Mutating a minibinder against immunity protein 61

The target was immunity protein 61 of a polymorphic toxin system from Microbacteriaceae, possibly a single domain of it.

Target sequence: MSTAGTRDEDTAALGVVQRVAALATVQSSDEEGLLVSLWDMEMRYTITANDGLFVVQSSDRGTAPWLEMAGEGLPVAARGLLLMLASRVRRNLGYPPIAKALDSAGMLPGVSLEPDVDGLRLRWSENGEPCSAWFPDSIQGRRSAAQFAQIAGRSLDELERSLTSSDGAPLFA

Starting binder sequence: MTERERKFQELIEEYPGHRFFLLDAAEDYQSVFGTSDDPDLREEYLEYIAERLGIKAERLEKILD

A model of the two together, with the target as the first chain:
Amino acid sequence: MSTAGTRDEDTAALGVVQRVAALATVQSSDEEGLLVSLWDMEMRYTITANDGLFVVQSSDRGTAPWLEMAGEGLPVAARGLLLMLASRVRRNLGYPPIAKALDSAGMLPGVSLEPDVDGLRLRWSENGEPCSAWFPDSIQGRRSAAQFAQIAGRSLDELERSLTSSDGAPLFA
Amino acid sequence: MTERERKFQELIEEYPGHRFFLLDAAEDYQSVFGTSDDPDLREEYLEYIAERLGIKAERLEKILD
């Protein structure tokens, strides 16, 4: 449970991240100690593994990084990163934005969002197994948690498909 | 071009090092506030934008209003 991805699942997740990064025109590099390192003129995004958690961080032009989320599993963290790139991908493809249908999504059955030390803990289930992700106690963290909650329990492949389809199907149609 | 879109364009010109971020922010702002008017959510989002730009929210509000 605590390490939700297998080696094959982690490899597949990295492949999705690379494909989506290319669509977002964000560069990718292979760096020691980082599972994901993406950058453009303005931003850098990283995923690192830390004690069973997969931490997503952002920074701009050499500033100190800030936490975006921590996922129990690389595929969880990758979904968070894809959501962060969603607007860029959609804009590059000429598709309408999809990330902000908060009122229409409603809280899904079996998903909970609770305060946790220094942030928010999102919990859900995948194939009968408990899953969670943590988000920092900040305006952005609360927004990220709400956006992730809309797709909690949905696969990374479904998310990639939705970001690259004109109407946002299957997840956002 | 709406007045809001024009104001975001001016903001992008003032902060060109945050171009991609502000393009995303303009889309989010229009999407969220073009279909519903939630003052608390709007205030929170303005604070987020201001924090990322390193300015006070009241200054951002003045630029966008």
């Amino acid at each position: 449970m605590s390490t939700a991805g297998t080696r094959d699942e982690d490899t597949a997740a990295l492949g999705v991240v690379q494909r989506v990064a290319a669509l977002a025109t964000v560069q990718s590099s292979d760096e020691e100690g980082l599972l994901v390192s993406l950058w453009d003129m303005e931003m850098r995004y990283t995923i690192t593994a830390n004690d069973g958690l997969f931490v997503v961080q952002s920074s701009d032009r050499g500033t100190a990084p800030w936490l975006e989320m921590a996922g129990e599993g690389l595929p969880v963290a990758a979904r968070g990163l894809l959501l962060m790139l969603a607007s860029r991908v959609r804009r590059n493809l000429g598709y309408p934005p999809i990330a902000k249908a908060l009122d229409s999504a409603g809280m899904l059955p079996g998903v909970s969002l609770e305060p946790d030390v220094d942030g928010l803990r999102l919990r859900w289930s995948e194939n009968g197994e408990p899953c969670s992700a943590w988000f920092p106690d900040s305006i952005q963290g609360r927004r990220s948690a709400a956006q992730f909650a809309q797709i909690a329990g949905r696969s990374l492949d479904e998310l990639e498909r939705s970001l690259t389809s004109s109407d946002g199907a299957p997840l956002f149609a | 071009m709406t007045e809001r879109e024009r104001k975001f364009q001016e903001l992008i010109e003032e902060y060109p090092g945050h171009r991609f971020f502000l393009l995303d922010a303009a889309e989010d702002y229009q999407s969220v506030f073009g279909t519903s008017d939630d003052p608390d959510l709007r205030e929170e989002y303005l604070e987020y934008i201001a924090e990322r730009l390193g300015i006070k929210a009241e200054r951002l509000e003045k630029i966008l209003d």

Every structure here was predicted, and every effect on binding was computed from those models rather than measured.

The first candidate carried D24->L. D24, in the binder's second helix, lay against target S87 and formed a salt bridge with target R91. It scored far below the starting design, which remained the incumbent, the best design so far. The complex could no longer be modelled reliably, perhaps because leucine offered the arginine no charged partner.

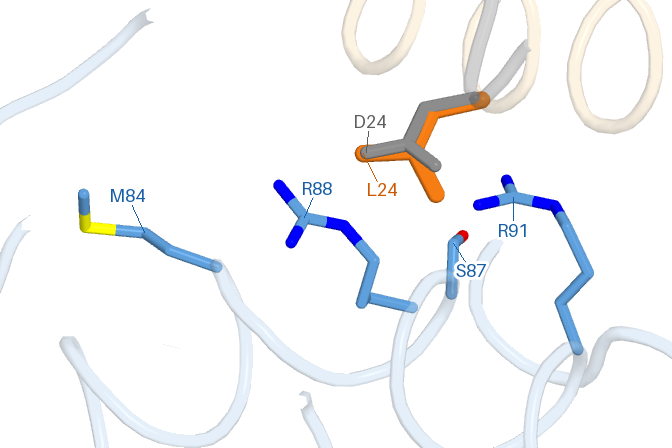
D24->L overlaid on the earlier pose near target S87, R88 and R91, with the old side chain gray, the new one orange and target residues blue. These views use one predicted model apiece and draw its polar contacts as dashes; only those that persist from model to model count as bonds in the text.

R19->K/L23->I changed two residues in the same helix. The backbone of R19 hydrogen-bonded to target E42, and L23 rested against target R91. The pair was computed to be unfavorable. K19 and I23 kept those contacts, but binder E27 left target P97 and binder E44 left target I139. A small shift in fit may have been responsible, though neither mutation could be singled out.

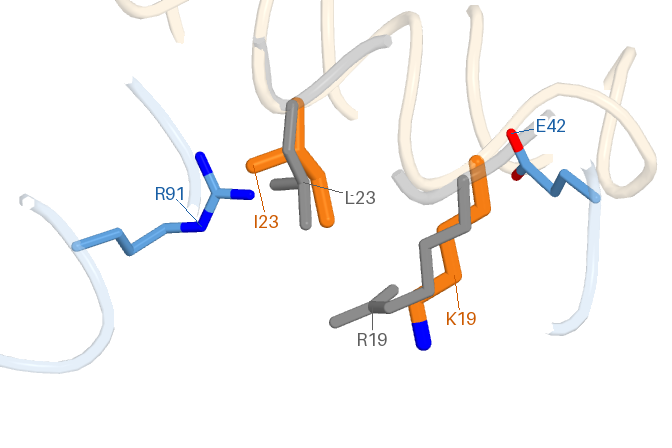
R19->K/L23->I with target E42 and R91.

L23->F put an aromatic ring where leucine had met target R91. This candidate scored below the incumbent. F23 still lay against the arginine, so the contacts did not explain the drop.

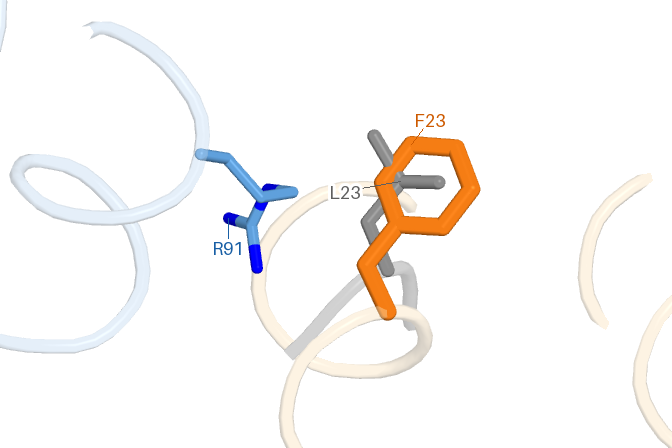
L23->F beside target R91.

E27->D/D28->M altered neighboring acids in the second helix. E27 had formed a salt bridge with target R91 and touched P97, while D28 had paired with target K100. The computed effect was unfavorable. D27 only grazed target A99, and M28 lay against target R143. Both salt bridges were gone, as were binder D24's bridge to R91 and binder F20's contact with target D40. The lost charge pairing was a likely cause, with aspartate perhaps too short to stand in for glutamate.

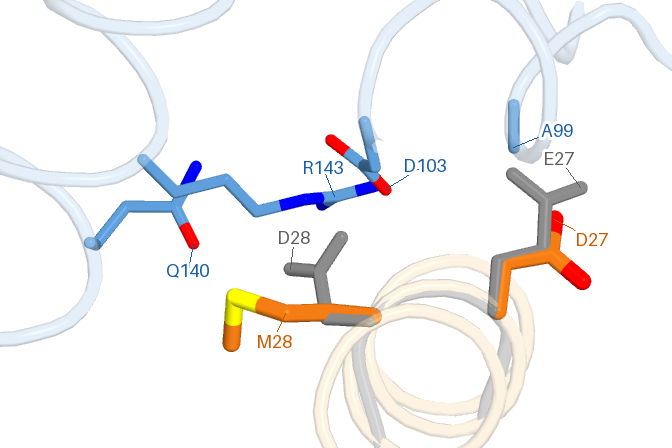
E27->D/D28->M near target A99, D103, Q140 and R143, with the old binder overlaid on the new pose.

Next came L23->F/Y48->Q. L23 contacted target R91, and Y48, in the third helix, covered target I139 and Q140 and hydrogen-bonded to the latter. The candidate scored far below the incumbent, and its placement on the target was uncertain. Since L23->F alone had cost less, losing the broad tyrosine ring probably added to the damage.

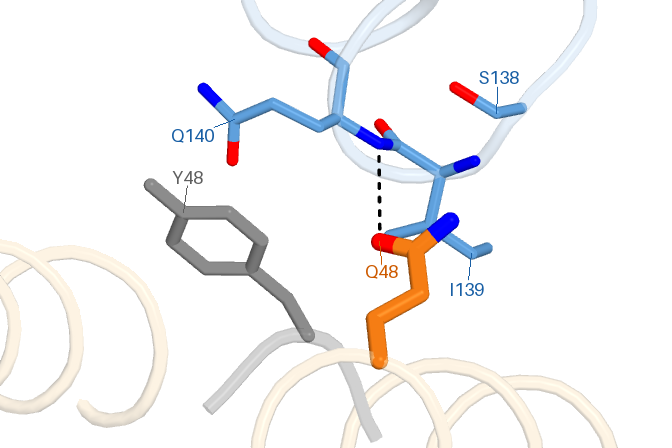
Y48->Q with target S138, I139 and Q140.

P16->R/V32->W involved the fringe of the interface, where binder loop residue P16 brushed target E42 and V32, in the second helix, brushed target K100. Together they were computed to be strongly unfavorable. No dependable complex emerged. Such faint original contacts explained little, although removing a loop proline or adding a bulky indole could have disturbed the fit.

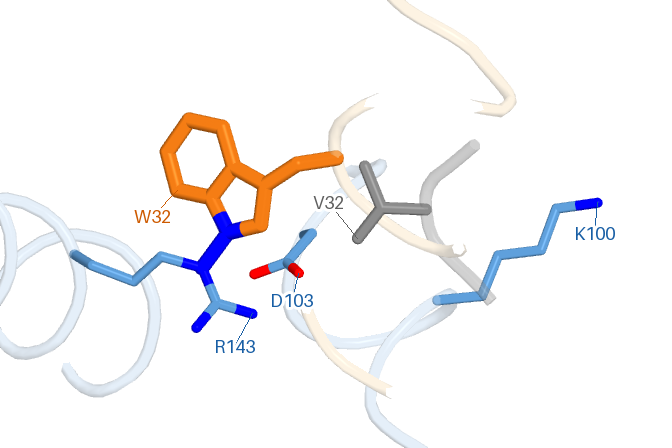
V32->W near target K100, D103 and R143.

Y45->S/Y48->R replaced two tyrosines of the third helix, Y45 against target R143 and Y48 against target I139 and Q140. This scored far below the incumbent, with no trustworthy binding mode. The pair removed much aromatic surface and brought a positive charge toward an arginine-rich target helix, and either could have mattered.

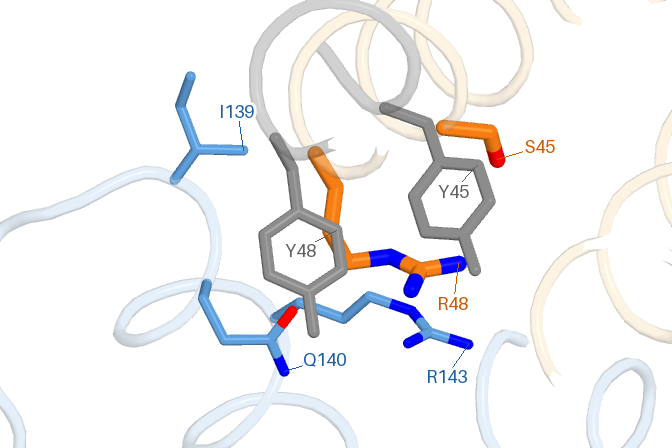
Y45->S/Y48->R with target I139, Q140 and R143.

D24->Y/E27->Y exchanged the binder acids that shared target R91 and also touched S87 and P97, respectively. The computed result was very unfavorable, and the prediction did not settle on a pose. Tyrosine can stack with arginine, but here it apparently could not replace the carboxylates.

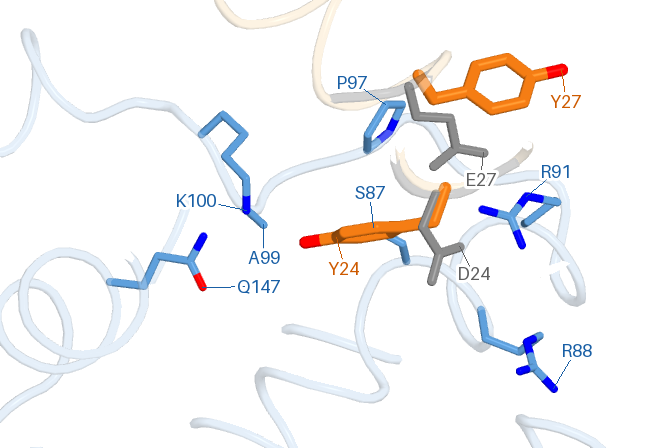
D24->Y/E27->Y overlaid on the earlier pose near target S87, R91 and P97.

R52->H shortened a third-helix side chain that had lain against target W66. It scored below the incumbent. H52 made only glancing contact with target M43 and D60, suggesting that arginine's reach, and perhaps its attraction to the tryptophan ring, had been useful.

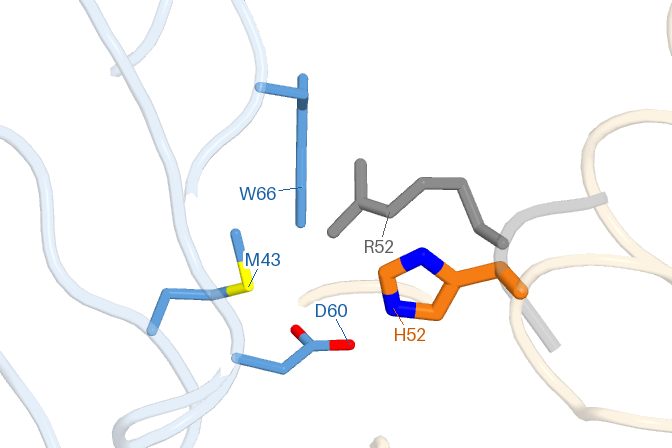
R52->H with target M43, D60 and W66.

D24->W returned to the binder aspartate that touched target S87 and paired with R91. The mutation was computed to be highly unfavorable, leaving the binder without a credible position. As with leucine and tyrosine, the missing negative charge was a plausible cause, here possibly compounded by bulk.

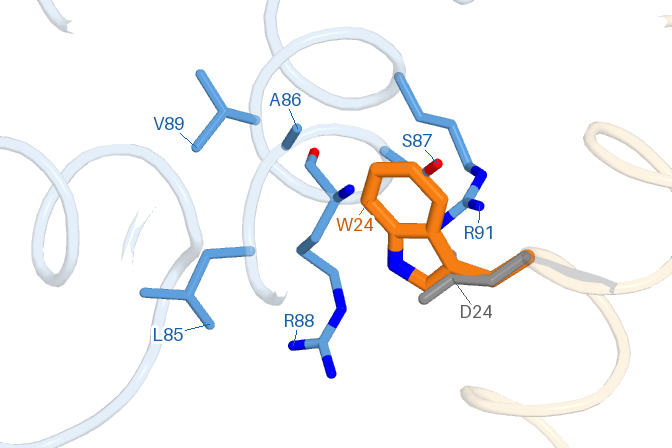
D24->W overlaid on the earlier pose near target S87, R88 and R91.

L41->I altered a third-helix residue that only skimmed target L102. The candidate scored about level with the incumbent and was not kept. I41 lightly touched target I139, and binder S31 gained contact with target A99. This peripheral site seemed to accept either aliphatic shape.

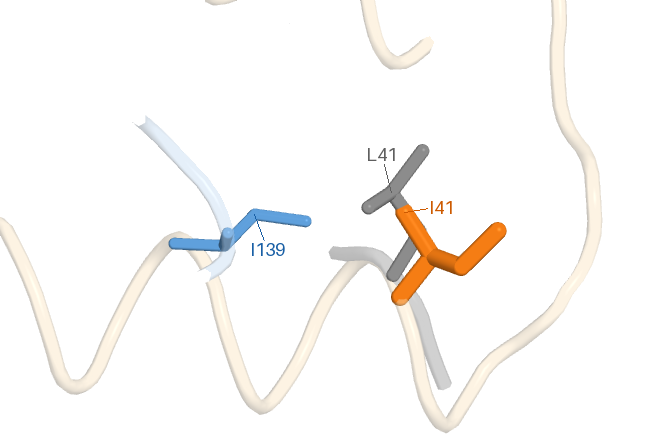
L41->I beside target I139, with the old binder overlaid on the new pose.

F20->N/E51->K combined sites in the second and third helices. F20 lay against target D40, E42 and R88, with its backbone hydrogen-bonded to E42, whereas E51 had no consistent target contact. This candidate scored above the starting design and became the incumbent, carrying both mutations forward. N20 kept the backbone bond and the R88 contact and added a hydrogen bond to E42, while K51 remained without a steady partner. A polar amide plausibly suited these charged surroundings better than a phenyl ring, but neither mutation was tested alone.

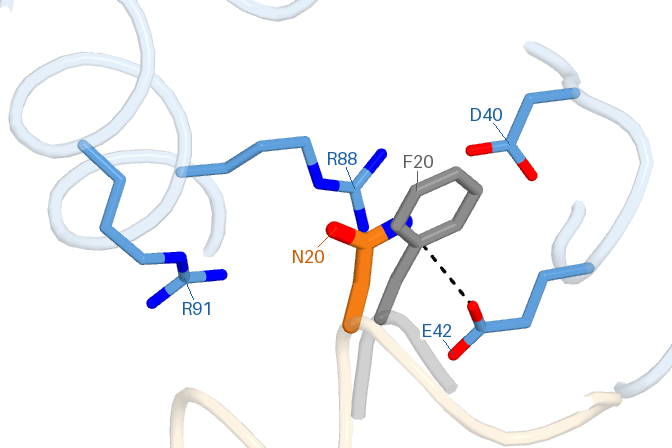
F20->N with target D40, E42, R88 and R91.

On the new incumbent, G17->E/L41->I changed a binder loop glycine that grazed target E42 and the leucine that now grazed target I139. The pair was computed to be roughly neutral and was set aside. Both replacements kept the same faint contacts, consistent with little depending on them.

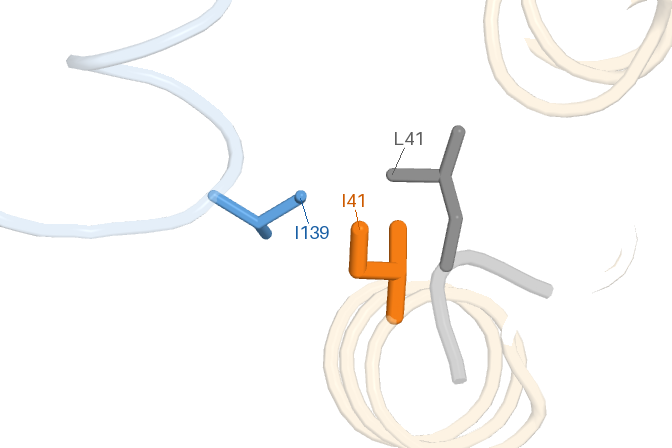
L41->I next to target I139.

D24->E lengthened the binder acid paired with target R91. It scored about the same as the incumbent, so aspartate stayed. E24 lay against target S87 and formed its salt bridge with K100 instead. Set beside the uncharged replacements, this suggested that charge mattered more than the exact length or partner.

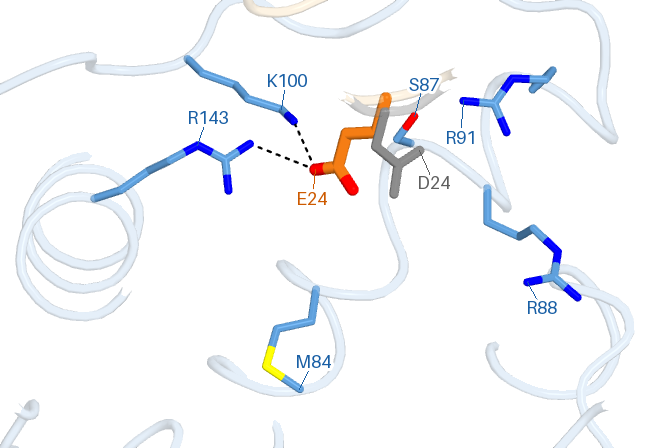
D24->E among target S87, R88, R91, K100 and R143.

E27->P/E44->Q removed an acid from each of the two helices. E27 had a hydrogen bond to target S87, a salt bridge to R91 and contact with P97, while E44 touched target I139 and paired with R142. The candidate scored far below the incumbent and could not be placed with any certainty. Neither replacement could form a salt bridge, and proline may also have distorted the helix.

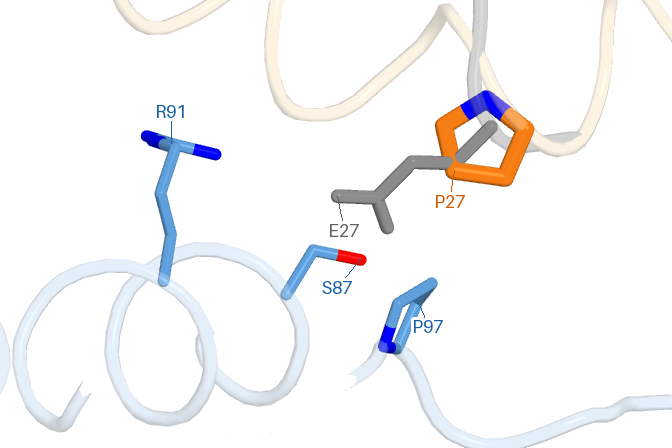
E27->P with target S87, R91 and P97.

L23->A/E27->S shrank two binder side chains that met target R91, with E27 also reaching S87 and P97. The combination was computed to be strongly unfavorable. A23 still contacted R91, but S27 merely brushed S87, P97 and A99. The lost salt bridge and hydrogen bond offered a likely explanation, though the smaller alanine may have contributed.

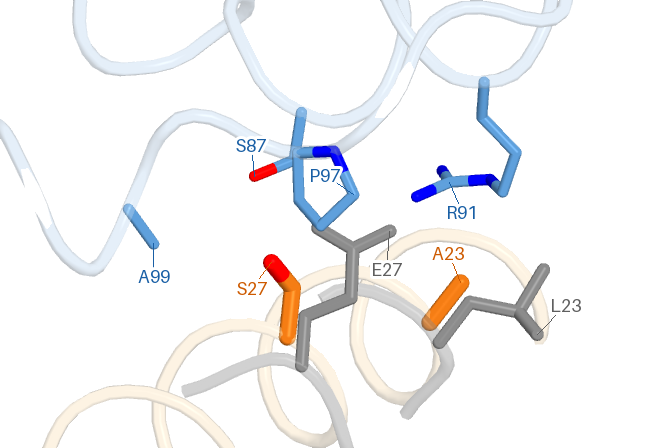
L23->A/E27->S with target S87, R91, P97 and A99.

N20->E placed a charge where the binder's asparagine had hydrogen-bonded to target E42 and touched R88. The candidate scored on a par with the incumbent, and N20 was retained. E20 kept the backbone bond to E42, lost the other hydrogen bond and formed salt bridges with target R88 and R91. That loss, or repulsion from the nearby target acids, may have offset the new charge pairs.

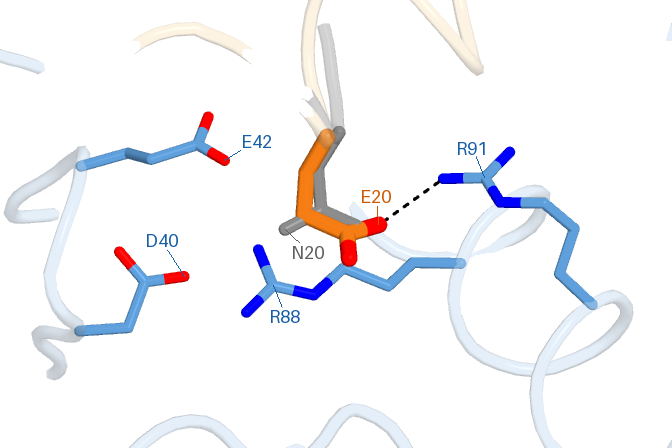
N20->E with target D40, E42, R88 and R91.

V32->M extended a second-helix residue that, in the incumbent, rested against target L102. It was computed to be favorable and was carried into a new incumbent. M32 lay against target R143. Binder S31 gained contact with target A99 and hydrogen bonds to the backbone of A99 and K100, while binder D28 lost its salt bridge to K100. Flexible methionine may have let this end of the helix settle more closely, as the rigid tryptophan tried alongside P16->R perhaps could not.

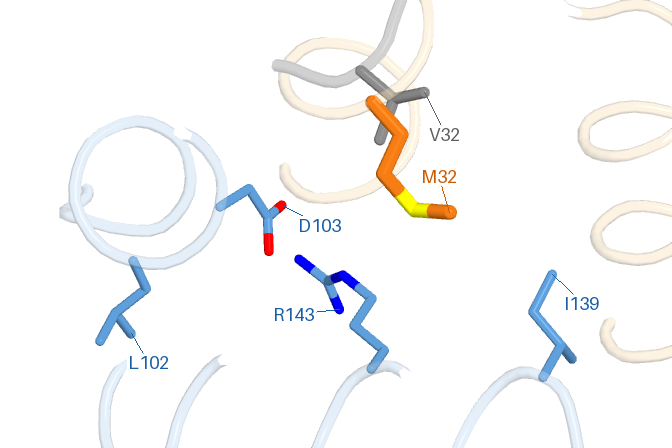
V32->M near target L102, D103, I139 and R143.

E44->Q/Y45->R changed adjacent third-helix residues that both touched target I139, with E44 also paired to R142. This scored far below the incumbent. Q44 kept the I139 contact without the salt bridge, and R45 sat against the like-charged target R143. Binder L41 and Y48 lost contact with I139, and binder D28 came close to the acidic target D103. Repulsion and looser packing probably both contributed.

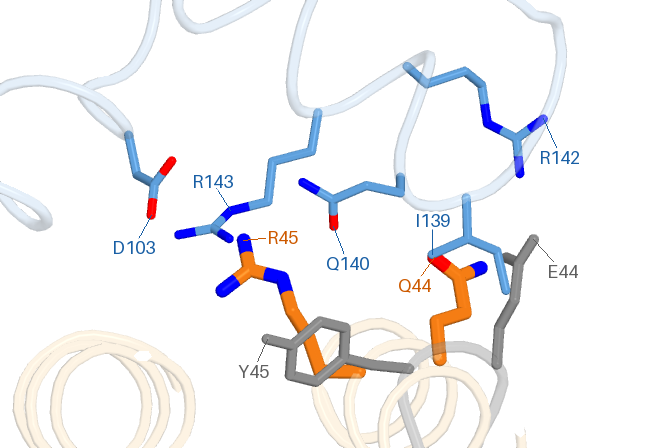
E44->Q/Y45->R with target D103, I139, Q140, R142 and R143.

The best design overall carried F20->N/V32->M/E51->K. It scored far above the start, and its interface was predicted with confidence.

Final binder sequence: MTERERKFQELIEEYPGHRNFLLDAAEDYQSMFGTSDDPDLREEYLEYIAKRLGIKAERLEKILD

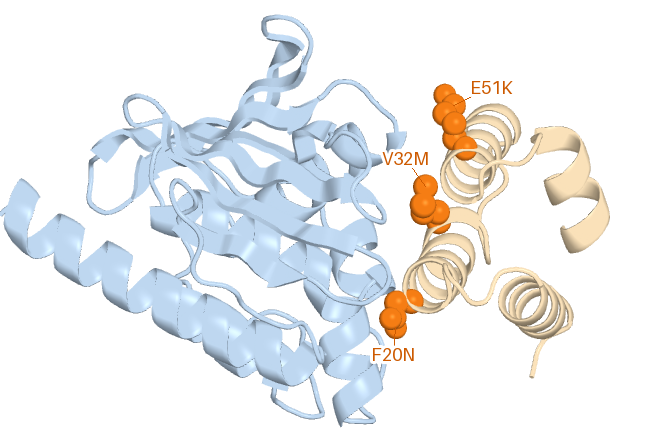
The final complex, with the target pale blue, the binder pale orange and side chains that differ from the start as orange spheres.

Against this target, the predictions favored a binder whose second helix presented acids to a basic surface. Position 24 accepted aspartate or glutamate, and glutamate at 27 reached target S87, R91 and P97. Leucine was the best residue tried at 23, also against R91. The backbone of binder residues 19 to 21 hydrogen-bonded to target E42, with asparagine or glutamate serving about equally at 20. Further along, methionine was favored at 32, where it joined binder D28 against target R143, while binder S31 hydrogen-bonded to target A99, K100 and D103.

On the third helix, the models favored keeping glutamate at 44 for target R142, tyrosines at 45 and 48 around target I139, and a long arginine at 52 against target W66, although 44, 45 and 48 were changed only in double mutants. Position 41 tolerated leucine or isoleucine. The predictions argued against hydrophobic residues at 24, shorter side chains or proline at 27, loss of the tyrosine rings, and a positive charge facing target R143.